# Redesigning a minibinder for a glyoxalase-related protein

The target is a glyoxalase-related protein domain-containing protein from Alphaproteobacteria.

Target sequence: MQTNSALPSVAQLKAEARLLRKHSAAKGQPIPHSTALERIAHYYGFRDWNTLHARASNAPELQVGMRVEGRYLGQPFTGYVHGLAACGSNGHRRITLQFDTPVDVVQFDSFSSWRHRVSAVINADDRSPQKTSNGLPHLTVSPQA

Starting binder: QNRKEDLEDLADGVVNGTLSDKEMKKIVKKYFGGNPDDMVDYAKKFRKAIKKDPKLKKKIKKAALEAFLYYANKGATPDMVAYEIVQKVKQ

A model of the two together, with the target as the first chain:
């Protein structure tokens, strides 16, 4: 798997553009949203945003049966997508993951909480909208290399 | 009764066993996603830990209430909430 050479999702690219705008505004040099998108395209080696957007839009979407990997509550996993259904607003989906081996998802003192299968909501970036107190998503999912 | 009171009752139920399984699941369904049975299971596990080490009771109750207040109405599952309770207790 070569995720660093693979493009981020369109949603991630737009988030990077928003961060760039925020930083530019903090320096007293606000830039338009379109300018930020073009700069993101140039950073990734593309002529313009439309070209980067088109390439990023062709990235594989999660599908039922697809082999996946990620982290759930800090624990690495591998498995497959057992279920995937649209959920609520734009881009959110309920995903059901079947783990290849059980994952101990909450450990405290001597107790464990083993899961073979979990369900959660993921956003368009294939991450849970809920985050830990440290700002990390509770679930991330990506195609297995 | 209001959201804060419900979540205070839930936290008390977790550490002191003051809610039946049915009562706990009713509150969990109102404010959280996922499987309410999992919250009942976590509560039993937390109470077992408290029985083993009673000094944990105040820390767990405080952490539970804080986690419930923060994650309520956001679709968080019992796994997510219990994870956060544990992280707060370990700090």
């Amino acid at each position: 798997m070569q995720t660093n050479s693979a493009l981020p999702s369109v949603a991630q690219l737009k988030a990077e553009a928003r961060l760039l705008r925020k930083h530019s505004a903090a320096k007293g040099q606000p830039i338009p949203h379109s300018t930020a998108l073009e700069r993101i395209a140039h950073y990734y080696g593309f002529r313009d945003w439309n070209t980067l957007h088109a390439r990023a839009s062709n990235a594989p979407e999660l599908q039922v049966g697809m082999r996946v990997e990620g982290r759930y509550l800090g624990q690495p996993f591998t498995g497959y997508v057992h279920g995937l259904a649209a959920c609520g607003s734009n881009g959110h989906r309920r995903i059901t993951l079947q783990f290849d081996t059980p994952v101990d998802v909450v450990q405290f003192d001597s107790f464990s909480s083993w899961r073979h299968r979990v369900s959660a909501v993921i956003n368009a970036d294939d991450r849970s909208p809920q985050k830990t107190s440290n700002g990390l998503p509770h679930l991330t999912v990506s195609p297995q290399a | 009764q209001n959201r804060k009171e419900d979540l205070e009752d839930l936290a008390d139920g977790v550490v002191n066993g003051t809610l039946s399984d049915k009562e706990m699941k009713k509150i969990v369904k109102k404010y959280f996603g996922g499987n309410p049975d999992d919250m009942v299971d976590y509560a039993k596990k937390f109470r077992k830990a408290i029985k083993k080490d009673p000094k944990l009771k105040k820390k767990i109750k405080k952490a539970a209430l804080e986690a419930f207040l923060y994650y309520a109405n956001k679709g968080a599952t019992p796994d997510m909430v219990a994870y956060e309770i544990v992280q707060k207790v370990k700090q």

Every structure and every shift in binding described here is computed, not measured.

## Round 1: Thr18→Ser + Gly75→Asp

Both binder positions lie in loops. Thr18 makes no lasting contact with the target, while the Gly75 backbone hydrogen-bonds to target Gln130. Is this variant predicted to outperform the starting design, our first reference?

Result: It is, and it becomes the reference. Asp75 keeps the backbone bond and also rests against target Val121, while Ser18 stays out of contact. The added side chain at 75 is the likelier contributor, though neither change is tested alone.

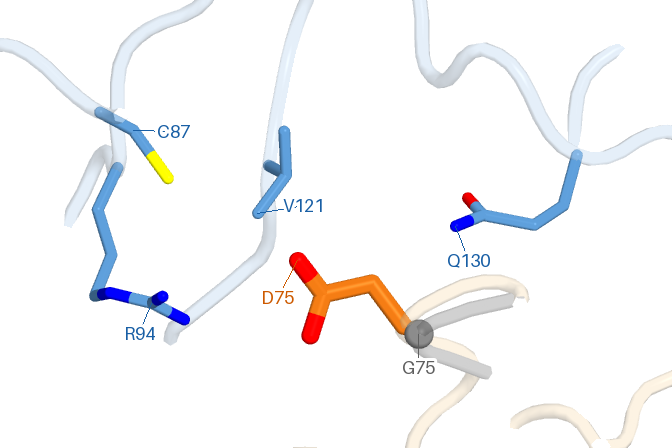
Gly75→Asp near target Arg94, Val121 and Gln130, with the old residue in gray, the new one in orange and the target's residues in blue. Dashes in these pictures mark polar contacts in a single prediction; the text counts only contacts that most of the models share.

## Round 2: Asp79→Lys

Asp79, in binder helix 5, forms a salt bridge with target Arg115, hydrogen-bonds to Tyr72 and touches Val105. Does lysine here leave predicted binding unchanged?

Result: No, it drops sharply, and the binder can no longer be placed reliably on the target. Putting a positive charge beside Arg115 probably turns attraction into repulsion.

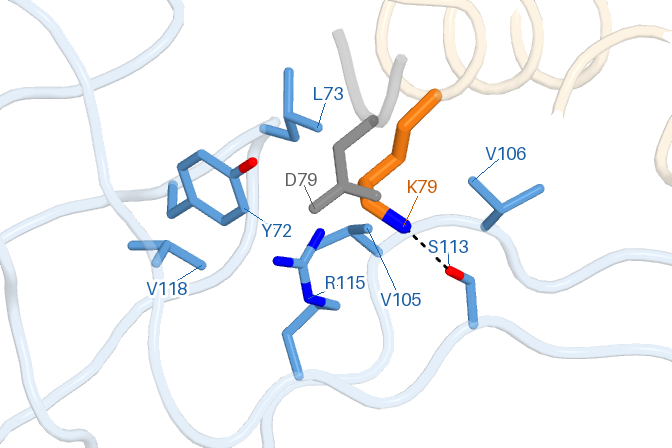
Asp79→Lys with target Tyr72, Val105 and Arg115.

## Round 3: Tyr83→His

The binder's Tyr83, also in helix 5, leans on target Leu73. If the budget covers only variants predicted to improve binding, does this one qualify?

Result: It doesn't; predicted binding is flat, and the reference stays. His83 still meets Leu73 and adds a hydrogen bond to the target's Val105 backbone. Elsewhere, binder Tyr70 picks up contacts while Lys45 loses its hydrogen bonds, so gains and losses may cancel.

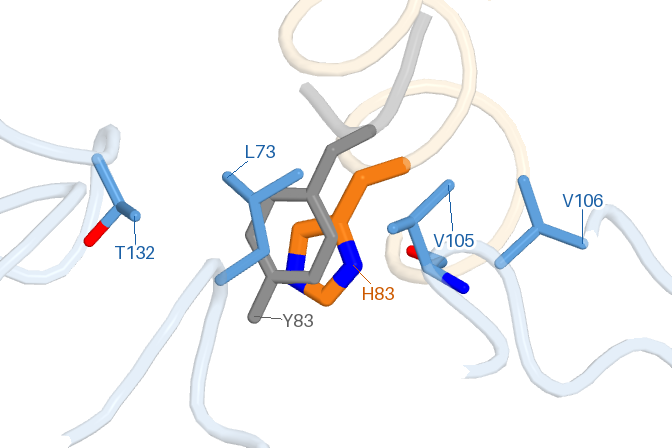
Tyr83→His with target Leu73, Val105 and Thr132.

## Round 4: Phe46→Lys + Glu84→Arg + Lys90→Pro

Phe46, in binder helix 3, lies against target Phe111. In helix 5, Glu84 touches target Thr132 and hydrogen-bonds to His138 and the Ser133 backbone, while Lys90 bonds to the target's Gln107 backbone. Do these changes compromise predicted recognition?

Result: Yes, severely. Lys46 only grazes Phe111, and Arg84 and Pro90 have no stable contacts with the target. Losing an aromatic ring, reversing a charge and putting proline in a helix could each contribute.

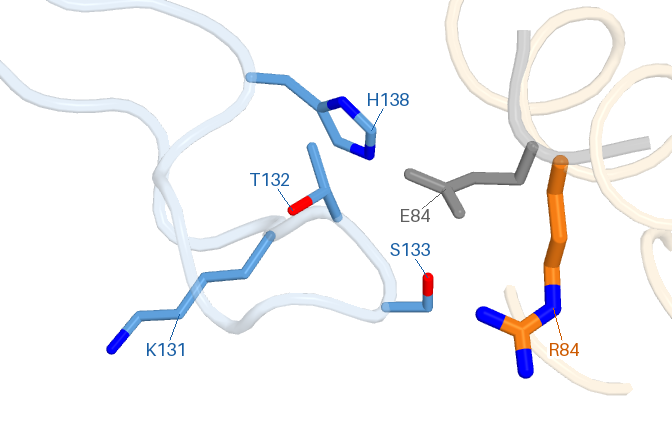
Glu84→Arg with target Thr132, Ser133 and His138.

## Round 5: Asp75→Pro + Asp79→Asn + Tyr83→Asp

The binder's Asp75 contacts target Val121 and Gln130, Asp79 pairs with target Arg115, and Tyr83 covers target Leu73. How would you describe the predicted impact on binding?

Result: Strongly negative, with no trustworthy arrangement of the complex. Asparagine has aspartate's shape but cannot form a salt bridge, which is one plausible cause. Proline also constrains the loop, and Asp83 is a poor match for a hydrophobic leucine.

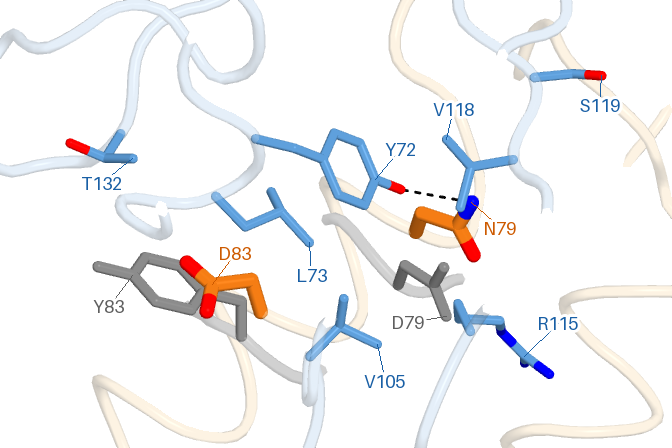
Asp79→Asn and Tyr83→Asp with target Tyr72, Leu73 and Arg115.

## Round 6: Asp79→Ile + Ala82→His + Lys90→Leu

Along binder helix 5, Asp79 bonds to target Tyr72 and Arg115, Ala82 sits against target Val106, and Lys90 reaches the target's Gln107 backbone. Is this predicted to be a worse binder than the reference?

Result: Yes, much worse. Ile79, His82 and Leu90 touch target Val105, Val106 and Phe108 respectively, but the polar bonds are gone. Binder Asp38 also loses its own salt bridge to Arg115. Hydrophobic contact seems a poor substitute for pairing that charge, though crowding by His82 could matter too.

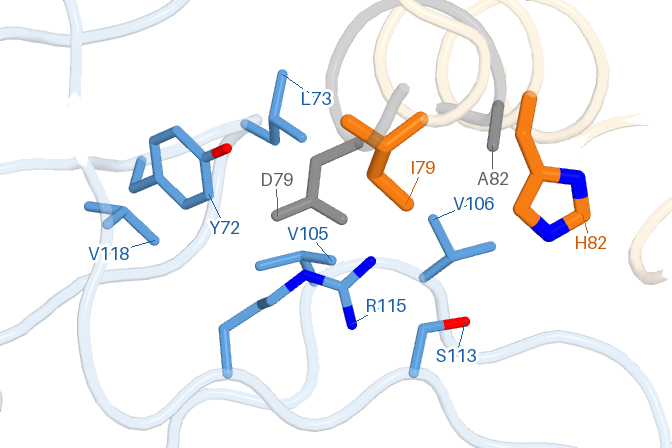
Asp79→Ile and Ala82→His with target Val105, Val106 and Arg115.

## Round 7: Tyr42→Glu + Leu56→Met + Asp79→Pro

Tyr42, in binder helix 3, nestles among target Val106, Phe111 and Ser113. Leu56, in helix 4, touches target Phe108, and Asp79 holds target Arg115. Is it fair to expect this variant to outperform the reference?

Result: No, it is predicted to fall far short, and no dependable binding position emerges. Glu42 brings charge to a largely hydrophobic spot, while Pro79 removes the acid and may distort helix 5. Met56 is the mildest change, but the effects cannot be separated.

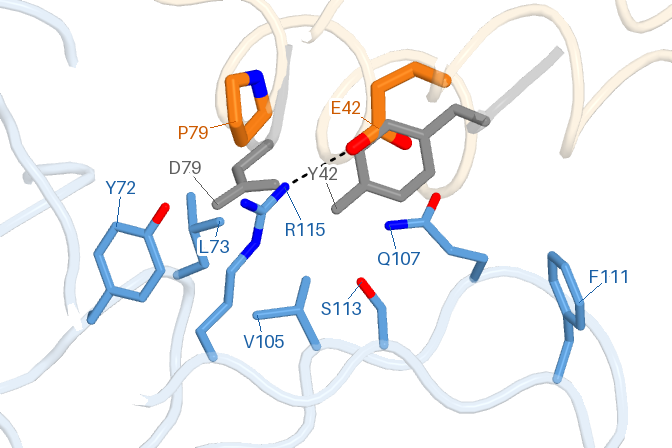
Asp79→Pro and Tyr42→Glu with target Tyr72, Phe111, Ser113 and Arg115.

## Round 8: Phe46→His + Tyr83→His

The binder's Phe46 and Tyr83 cover target Phe111 and Leu73 respectively. Does predicted binding stay the same with histidine at both?

Result: No, it falls steeply. His83 still touches Leu73 and bonds to its backbone, but His46 loses hold of the target, and neighboring binder Lys45 slips off Phe111. Since Tyr83→His alone was about neutral, suspicion falls on the smaller, more polar ring at 46.

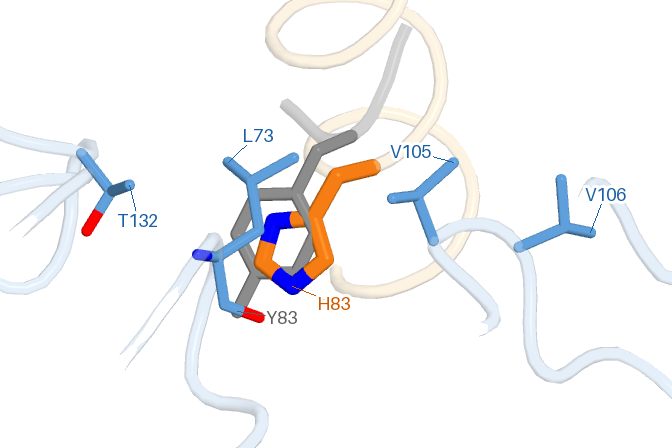
Tyr83→His with target Leu73, Val105 and Val106.

## Round 9: Lys45→Leu + Leu56→Gln

Lys45, in binder helix 3, lies along target Phe111 and hydrogen-bonds to Ser113 and the Ser112 backbone. Binder Leu56 meets target Phe108. Does this pair earn a place on a shortlist of predicted improvements?

Result: It doesn't; predicted binding goes down. Leu45 keeps the Phe111 contact but has no polar tip to bond with the serines, and Gln56 only brushes Phe108. Either loss could explain the decline.

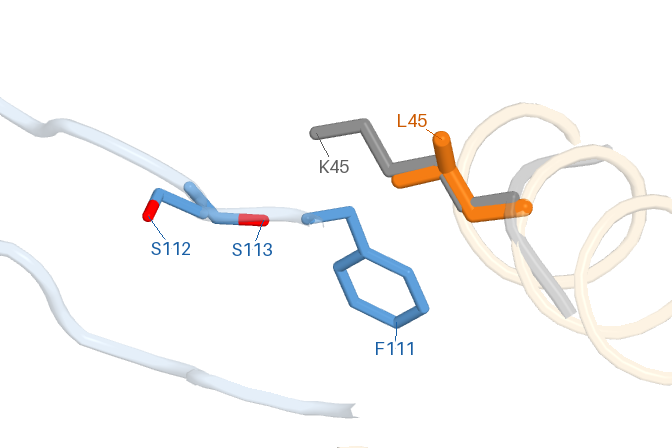
Lys45→Leu with target Phe111, Ser112 and Ser113.

## Round 10: Met80→Leu

Met80, in binder helix 5, fits among target Leu73, Gln130 and His138. Is leucine expected to compromise recognition?

Result: No, predicted recognition is essentially unaffected, and the reference stands. Leu80 keeps Gln130 and His138 and trades Leu73 for target Thr132, although binder Tyr71 and Glu84 lose contacts with His138. The site seems to accept either hydrophobic side chain.

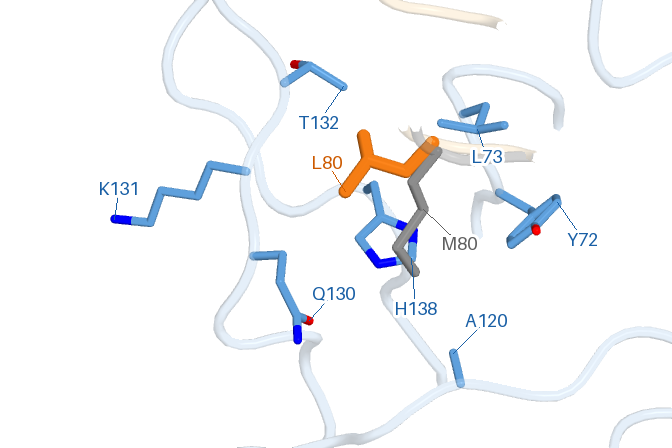
Met80→Leu with target Leu73, Gln130, Thr132 and His138.

## Round 11: Lys45→Gln + Leu56→Arg + Lys74→Gln

The binder's Lys45 engages target Phe111, Ser112 and Ser113, and Leu56 touches target Phe108. In the binder loop, Lys74 bonds through its backbone to target Gln130. What impact on binding would you predict?

Result: Negative, most likely. Gln74 keeps the backbone bond, but Gln45 holds only Phe111. Arg56 leaves Phe108 for a salt bridge with target Asp109, and binder Phe46 loses Phe111. The new charge pair apparently cannot repay the lost hydrogen bonds and hydrophobic contact.

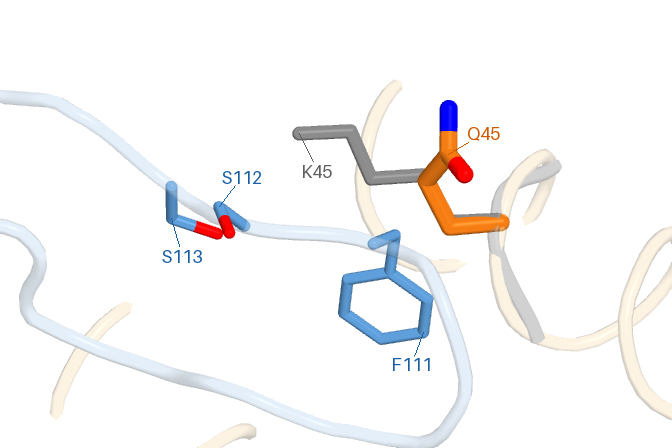
Lys45→Gln with target Phe111, Ser112 and Ser113.

## Round 12: Val86→Ser + Lys90→Glu

Toward the end of binder helix 5, Val86 touches target Phe108 and Lys90 bonds to the target's Gln107 backbone. Is the variant predicted to bind worse than the reference?

Result: Yes, it is. Ser86 still reaches Phe108 but offers less hydrophobic surface. Glu90 gives up the backbone bond and sits near target Asp109, where the like charges probably repel.

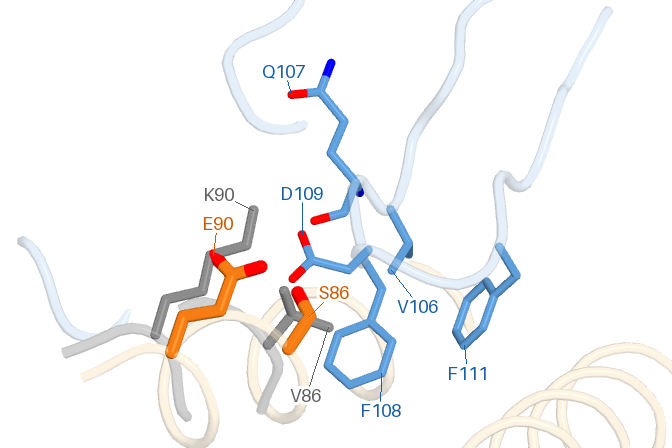
Val86→Ser and Lys90→Glu with target Gln107, Phe108 and Asp109.

## Round 13: Phe46→Tyr

This change adds a hydroxyl to the binder ring that rests on target Phe111. Would you be correct to predict that it beats the reference?

Result: No, it is predicted to underperform. Tyr46 touches target Phe108 as well as Phe111, so the contacts alone do not explain the decline. Perhaps the hydroxyl is costly to bury, which would fit the poor showing of lysine and histidine here.

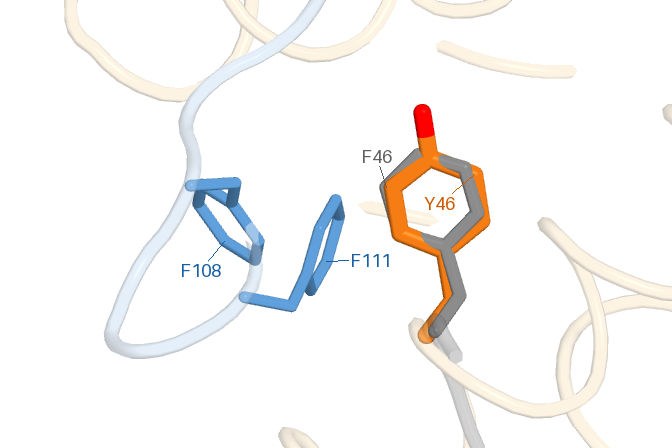
Phe46→Tyr with target Phe108 and Phe111.

## Round 14: Tyr71→Leu + Asp79→Tyr + Lys90→Arg

Tyr71, in binder helix 4, lies against target His138 and hydrogen-bonds to the Lys131 backbone. Binder Asp79 pairs with target Arg115, and Lys90 bonds to target Gln107. Does the computed binding hold steady?

Result: No, it plunges. Arg90 preserves its bond, but Leu71 falls out of contact. Tyr79 spreads across target Tyr72, Leu73, Val105, Val106, Ser113 and Arg115 and bonds to nearby backbone, yet neither it nor binder Asp38 forms a salt bridge with Arg115. Broad contact does not appear to offset those losses.

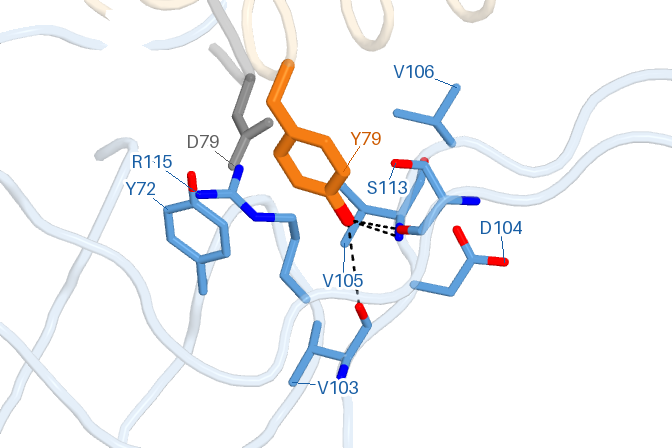
Asp79→Tyr with target Tyr72, Val105, Ser113 and Arg115.

## Round 15: Ala76→Val

Ala76, in the binder loop before helix 5, only skims target Gln130. With funds reserved for predicted improvements, does valine make the cut?

Result: It does; predicted binding goes up, and this becomes the reference. Val76 settles against Gln130. Binder Lys74 and Asp75 give up their backbone bonds to that residue, but Lys74 now rests against it and Asp75 forms a salt bridge with target Arg94. The larger side chain probably fills a gap and reseats the loop.

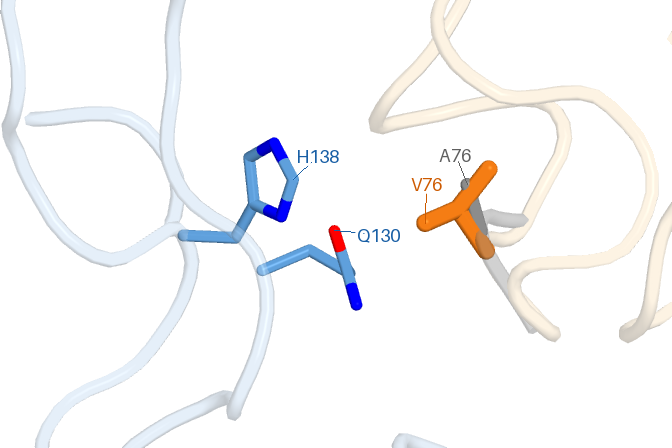
Ala76→Val with target Gln130 and His138.

## Round 16: Ile60→Leu + Lys74→Ser + Val86→Met

Ile60, in binder helix 4, is at the fringe of target Phe108, while Val86 contacts it directly. Binder Lys74 lies against target Gln130. Does predicted recognition suffer?

Result: No, it improves, and all three changes enter the reference. Met86 stays on Phe108, Leu60 makes no lasting contact, and Ser74 only brushes Gln130. Elsewhere, binder Tyr71 gains Gln130, and Tyr83 reaches target Asn134 and His138. Flexible methionine may fit the ring better, or the whole binder may sit differently; no change can be credited alone.

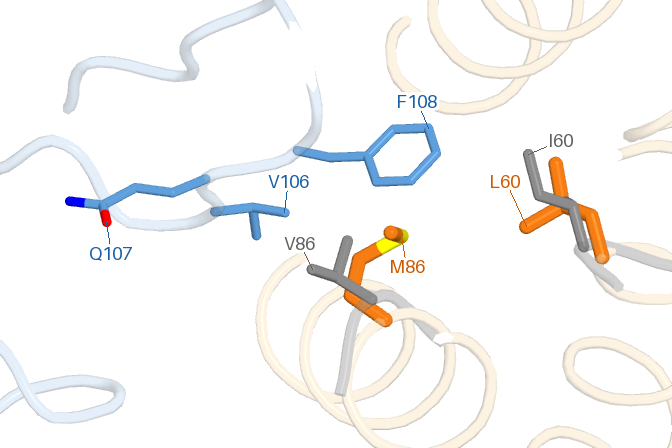
Val86→Met and Ile60→Leu with target Val106, Gln107 and Phe108.

## Round 17: Lys45→Glu + Tyr83→His + Glu84→Asp

The binder's Lys45 touches target Phe111 and bonds to Ser112 and Ser113. Tyr83 now spans target Leu73, Asn134 and His138, and Glu84 bonds to target Ser133 and His138. How should we rate the predicted impact?

Result: Strongly negative. Glu45 keeps only Phe111, His83 only Leu73, and the shorter Asp84 only Ser133. All three lose hydrogen bonds, a likely cause. Histidine at 83 was tolerated in round 3, but the tyrosine now has more to lose.

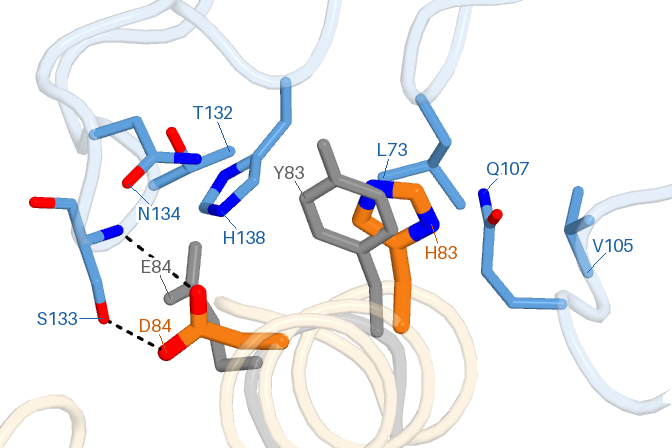
Tyr83→His and Glu84→Asp with target Leu73, Ser133, Asn134 and His138.

## The best design

The round 16 variant is best overall, carrying Thr18→Ser + Ile60→Leu + Lys74→Ser + Gly75→Asp + Ala76→Val + Val86→Met. It is predicted to bind far better than the start, with a confidently modelled interface.

Final binder: QNRKEDLEDLADGVVNGSLSDKEMKKIVKKYFGGNPDDMVDYAKKFRKAIKKDPKLKKKLKKAALEAFLYYANSDVTPDMVAYEIMQKVKQ

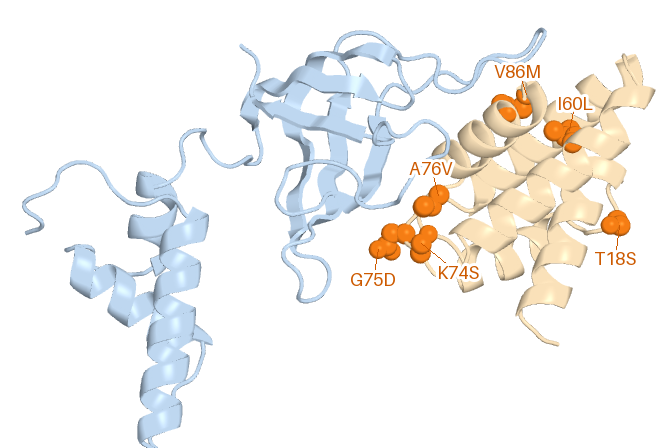
The final complex, with the target in pale blue, the binder in pale orange and side chains that differ from the start as orange spheres.

## What this target wants

The predictions favor acids facing target Arg115, supplied by binder Asp38 and Asp79. Every variant replacing Asp79 fares far worse, although only the lysine is tested alone.

Around target Val106, Phe108 and Phe111, they favor hydrophobic surface from binder Tyr42, Phe46, Ala49, Leu56 and Met86. Even an added hydroxyl at 46 is predicted to cost binding. At the patch's edge, binder Lys45 bonds to target Ser112 and Ser113, and Lys52 pairs with target Asp109.

Near target Gln130 and His138, the modelled interface relies on binder Tyr71, Tyr83 and Glu84 for reach and hydrogen bonds, with methionine or leucine at 80. The predictions also favor modest bulk in the binder loop: Val76 against target Gln130 and, less certainly, Asp75 against target Val121.

They argue against a positive charge facing Arg115 and polar groups on the phenylalanine patch. With weaker evidence, they also discourage an acid beside Asp109 and proline in helix 5.